Changes to a nanobody against a putative pre-16S rRNA nuclease

The starting design is a 116-residue nanobody (VHH), modelled with its framework and CDR3 against a largely hydrophobic loop of a putative pre-16S rRNA nuclease from a Chloroflexota bacterium. All structures and outcomes here are computed predictions, not measurements.

Target sequence: MAGLLATDARASDPHRGRVIVTRLMGLDHGRKRIGVAVSDPLGIVARPVTIIVRASRREDFAELARIIDAEGVSRIVVGLPTDAESGIGIQAAKVIRWARKLHAAVDRAVSLWDESYSSEAAAELAARGKRKPGDPVDDIAAAIILQDYLDAGGITSEPGQPLDAFAHIE

Starting design: EVQLVESGGGQVETGGSLRLSCQASGSDFDALFFAWFRQRPGKEREFVATILSPGGLPTYGSSVKGRFTISRDNAKSTVYLQMNSLKPEDTAVYYCYAWDDDSVSWGQGTQVTVSS

Predicted complex (target, then binder):
Amino acid sequence: MAGLLATDARASDPHRGRVIVTRLMGLDHGRKRIGVAVSDPLGIVARPVTIIVRASRREDFAELARIIDAEGVSRIVVGLPTDAESGIGIQAAKVIRWARKLHAAVDRAVSLWDESYSSEAAAELAARGKRKPGDPVDDIAAAIILQDYLDAGGITSEPGQPLDAFAHIE
Amino acid sequence: EVQLVESGGGQVETGGSLRLSCQASGSDFDALFFAWFRQRPGKEREFVATILSPGGLPTYGSSVKGRFTISRDNAKSTVYLQMNSLKPEDTAVYYCYAWDDDSVSWGQGTQVTVSS
């Protein structure tokens, strides 16, 4: 709205401070924990939200669904840990299968974002004066993944890969 | 309705420092999230840094990590961007951005020029 809508001029309603809401969720899928981040209403800034300590898939998806509803999330970005040499390894395949089940459970579009470009950044941001050494930072990792996706074009260009790009992964 | 006013821009030599300020008014400052963006000559507006409401950790764009620090002073309703080790490629108009659940606001921008 603020006259500087060059980044989102096609989507904004310029007569109000309100916007068309397009919040994205970013997920850092791990063995023990799922990091959760969401974006601002314009889908240009990511923020960490919470860390889910994994239980059953049903319980994990129920908690994600609750957050999706509470935050008004329209689309989900899941970090994809690829091997730079070979691409899709065992861990990436596990994430892809999990993301398909998530998509079916929450009925939201899911994009996969190759975190081999940004995965090391999460460790560097461990400089968070408030957290004790060893405290989990999965929510920050999710925010880094989501922010990198948004910076690459996010809502406008949808730069990640859709789930059906990996239909061959069983 | 939130109004944002940036200040603190100017000219500085390579390696120098500047501190930008963003003063917010017209809303509950504590309930807002803030970020800085910049637009370099001939480039699209890009993310610089964000600081979230109390307890949130700041995050930074890759090009400014380690050199810039975002902070907020709730008593003064002000967000800061401390910019150290400035480089010519940091020359840009810097914008303050704030949002809550339903609305967003941009400041007018402040020019930073880093000379060789």

Numbering is sequential along each chain, with no antibody scheme. Binder residues A35, F37, F47, T50, Y97, W99, V104 and W106 gather around the target loop from D40 to V45. Binder F33 and L52 rest on the adjoining strand at target R47, and binder L57 reaches target I140 in a helix. Each variant is built on the running best, initially this design.

The predicted affinity of the Y97S and V104G variant comes out behind the starting design. In CDR3, Y97 hydrogen-bonds to target D40 and lies against L42, I44 and V45, while binder V104 touches target V19, P41 and L42. The variant cannot be placed reliably. Both replacements remove nonpolar surface, a likely cost against this loop, though their effects cannot be separated.

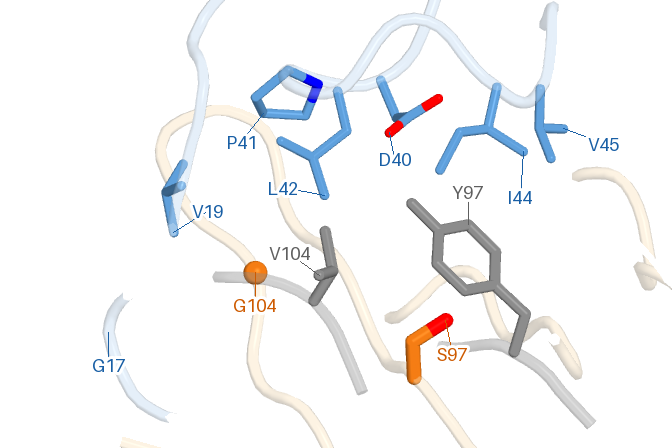
Y97S and V104G by target V19, D40, P41, L42, I44 and V45, with old side chains gray, new ones orange and target residues blue. These views use one predicted model apiece and draw its polar contacts as dashes; the text goes by what most predictions agree on, which may be fewer bonds.

T50Y with Y97L weakens predicted binding. T50, in CDR2, normally touches target V45, as does binder Y97, and the variant has no dependable placement. Leucine stays hydrophobic but cannot hydrogen-bond to target D40, and tyrosine may be too bulky at position 50. Either could be responsible.

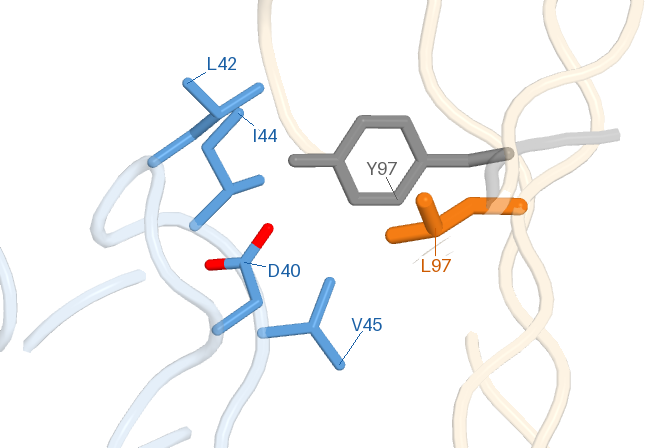
Y97L beside target D40, L42, I44 and V45.

Modelled binding after D101G and S103D, both in CDR3, is weaker. Beforehand, D101 makes a backbone hydrogen bond to target R23 and S103 grazes target G17. The variant's position is uncertain, so contacts cannot explain the loss. Glycine may loosen the loop, or the relocated negative charge may fit poorly.

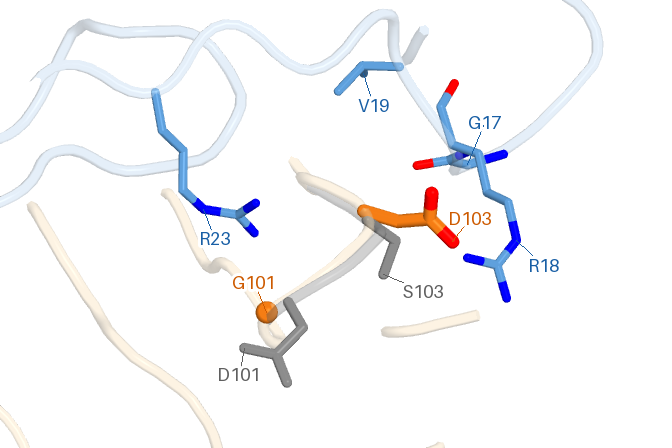
D101G and S103D, overlaid on the earlier design's pose, near target G17, R18, V19 and R23.

With Y97K alone, predicted binding worsens. No trustworthy arrangement of the complex emerges. Lysine trades the ring that covers target L42, I44 and V45 for a flexible, charged chain. It could in principle pair with target D40, but a positive charge appears to be no substitute for tyrosine here.

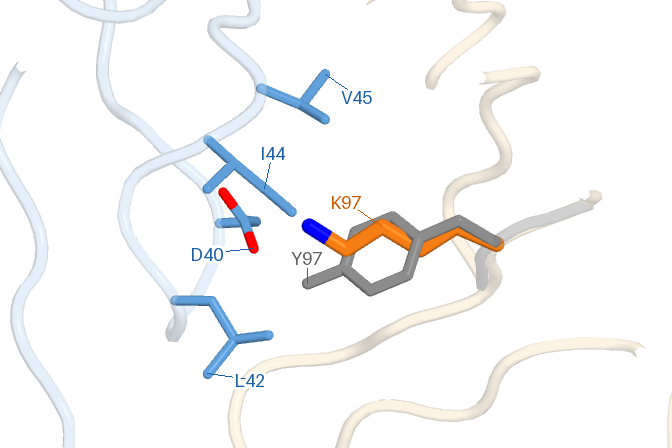
Y97K, overlaid on the earlier design's pose, with target D40, L42, I44 and V45.

Per the model, binding after L52W moves sharply upward. Leucine at this CDR2 position touches target R47 and P48. Tryptophan keeps those contacts, reaches the helical residues I140 and A143, and hydrogen-bonds to the target backbone at A46. Its broad ring and NH donor probably suit a site that offers both nonpolar surface and a backbone partner. This variant becomes the running best.

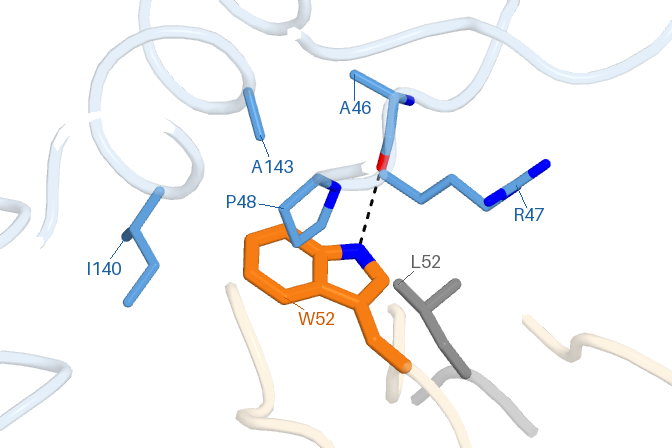
L52W among target A46, R47, P48, I140 and A143.

The CDR2 pair S53D and L57I neither helps nor hurts computed binding appreciably. Position 53 has no lasting target contact as either residue. L57 touches target L125, G129 and I140, and isoleucine retains L125 and I140, so the hydrophobic packing seems largely preserved. Neither change is kept.

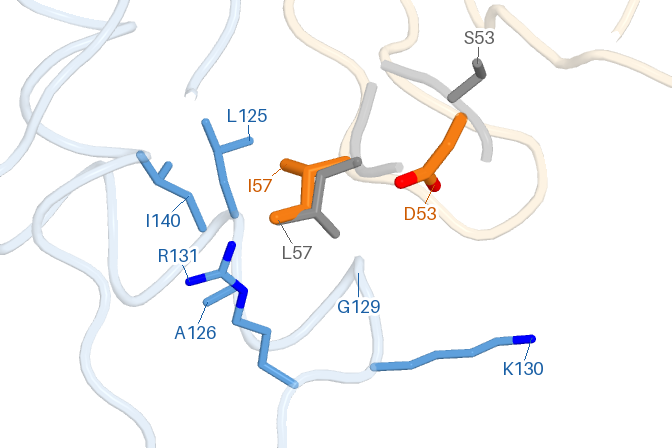
L57I and S53D, with target L125, G129, R131 and I140.

The predicted affinity of the W52I and W99F variant comes out far behind the running best. Its position on the target is unresolved. Isoleucine lacks the reach of W52 and its hydrogen bond to target A46, while phenylalanine shrinks the CDR3 ring that covers target D40, P41 and V45. Both losses may contribute.

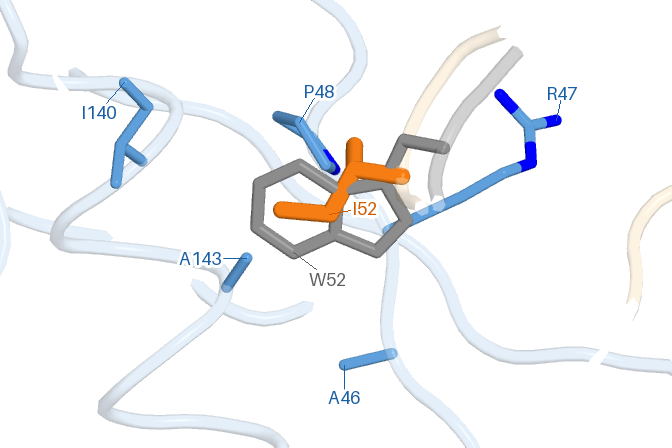
W52I, overlaid on the earlier design's pose, with target A46, R47, P48, I140 and A143.

W52Y with V104F weakens modelled binding. Tyrosine still bonds to the backbone of target A46 and lies along the strand, but no longer reaches I140 or A143. F104 gives up target P41, gains R16 and G17, and forms a backbone hydrogen bond with G17. Binder E1 also gains a salt bridge to target R16. These additions may fail to offset the lost helix contacts, although neither change is isolated.

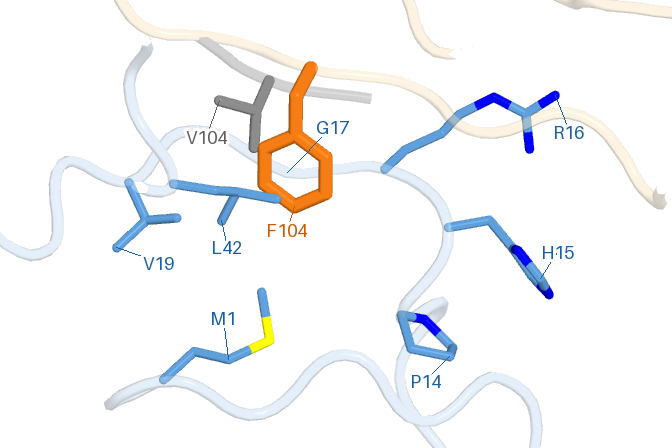
V104F near target R16, G17, V19 and L42.

Predicted binding after L57I alone is about the same. Isoleucine keeps target L125, G129 and I140 and adds A126 and R131, while binder W52 loses its contact with target I140. The gains and the loss may cancel. The running best still carries only L52W.

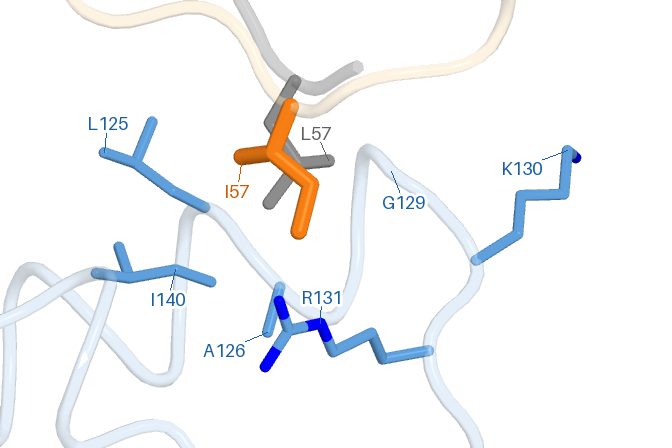
L57I beside target L125, A126, G129, R131 and I140.

With F33Y, in CDR1, computed binding roughly holds. Either ring rests on target R47, and tyrosine adds a hydrogen bond to it as the nanobody shifts. The new bond may only repay the cost of taking polar groups out of water. F33 stays.

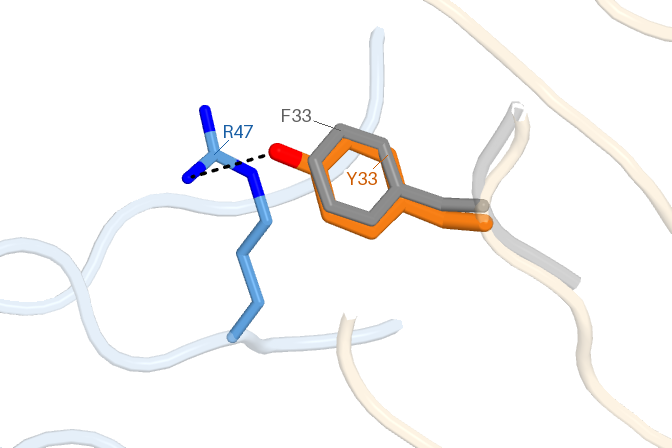
F33Y beside target R47.

Per the model, binding after L57I and D100H moves upward. The nanobody repositions, and I57 keeps target L125 and I140 while exchanging G129 for A126 and R131. In CDR3, D100 only brushes target P41, and histidine has no consistent partner. Since L57I alone comes out even, D100H seems to make the difference, at least alongside I57, though its contacts do not show why. Both changes enter the running best.

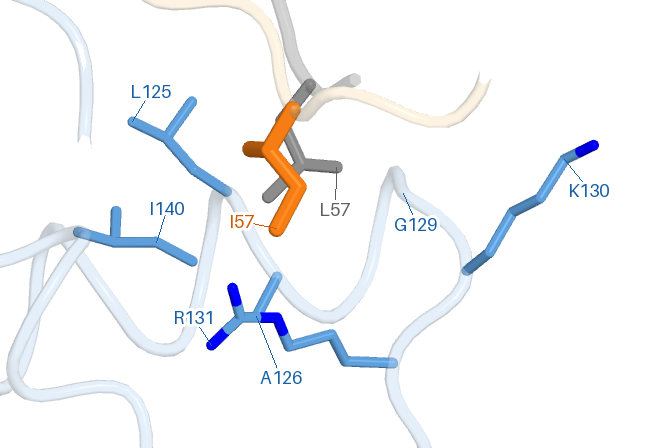
L57I with target L125, A126, G129, R131 and I140.

The CDR2 pair S53D and P58A helps predicted binding. Position 53 again has no stable contact, and position 58 only skims target L125 before and after. The nanobody settles differently, and its W52 now packs against target A46 too. An indirect effect on loop shape is plausible, but neither change can take the credit alone. Both are carried forward.

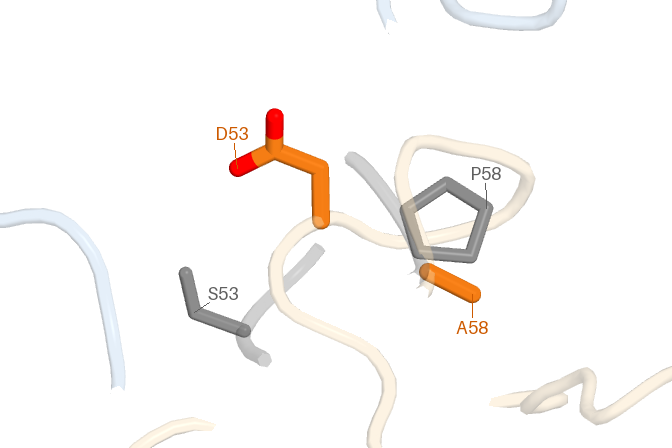
P58A and S53D, with no target residue close enough to draw.

The expected affinity of the F33L and D101E variant comes out about even with the running best. Leucine only grazes target R47, where phenylalanine lies against it, and E101 preserves the backbone hydrogen bond to target R23. This suggests that the ring at position 33 is not essential. Neither change is adopted.

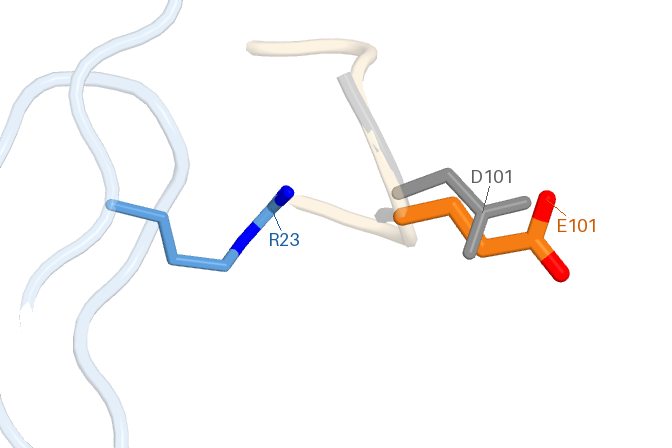
D101E near target R23.

D101L leaves predicted binding essentially unchanged. The backbone hydrogen bond to target R23 survives the swap from an acidic to a hydrophobic side chain, presumably because it does not use the side chain. D101 is retained.

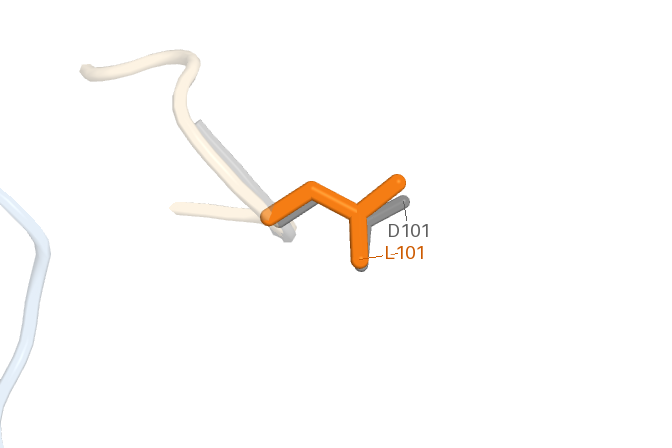
D101L, with no target residue near enough to show.

Modelled binding after Y97W and D102N, both in CDR3, is much weaker. W97 still touches target D40 and V45 but loses the hydrogen bond to D40 and the packing against L42 and I44. D102, which in the running best touches target V21 and forms a salt bridge with R23, gives way to a neutral residue with only a hydrogen bond to R23. Nearby, binder W99 moves from target V45 to S39 and R47, binder D101 loses its bond to target R23, and binder V104 leaves target P41. The larger ring, the lost charge or both may unsettle CDR3.

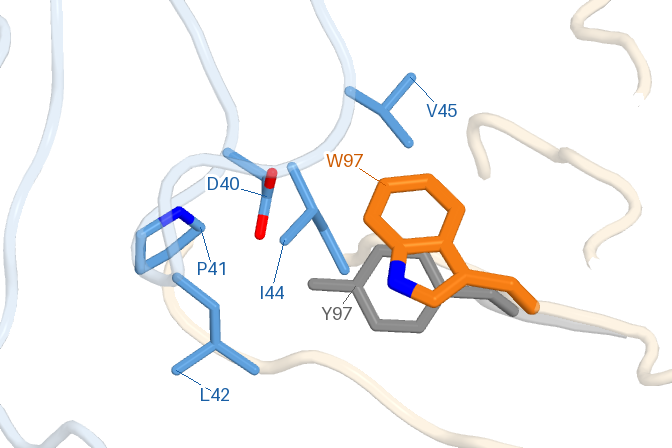
Y97W against target D40, P41, L42, I44 and V45.

The overall best design carries L52W, S53D, L57I, P58A and D100H, and is predicted to bind far better than the start, with a confidently modelled interface.

Final design: EVQLVESGGGQVETGGSLRLSCQASGSDFDALFFAWFRQRPGKEREFVATIWDPGGIATYGSSVKGRFTISRDNAKSTVYLQMNSLKPEDTAVYYCYAWHDDSVSWGQGTQVTVSS

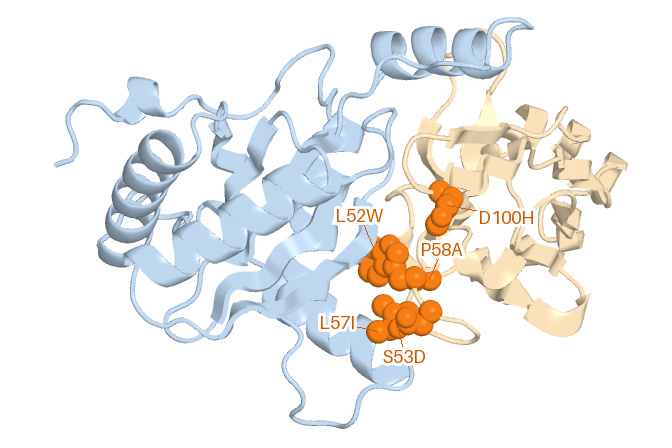
The whole final complex, with the target pale blue, the binder pale orange and the side chains that differ from the start as orange spheres.

The predictions favor a binder that covers the target's D40 to V45 loop with aromatic and nonpolar side chains: F37 and W106 in the framework, and Y97, W99 and V104 in CDR3. Tyrosine appears to suit position 97 by combining packing with a hydrogen bond to target D40, and every variant replacing it falls behind, though only lysine is tested alone. The clearest gain is tryptophan at 52, which spans the target's strand and helix while bonding to the backbone. Position 57 accepts leucine or isoleucine against target I140, and an acidic residue at 102 pairs with target R23.

Binder positions 33 and 101 tolerate several side chains, and positions with little direct contact can still matter. The predictions argue against replacing Y97 or shrinking W52. Less certainly, since the evidence comes from paired changes, they also discourage bulk at 50, a smaller ring at 99, glycine at 101 or 104, and removing the charge at 102.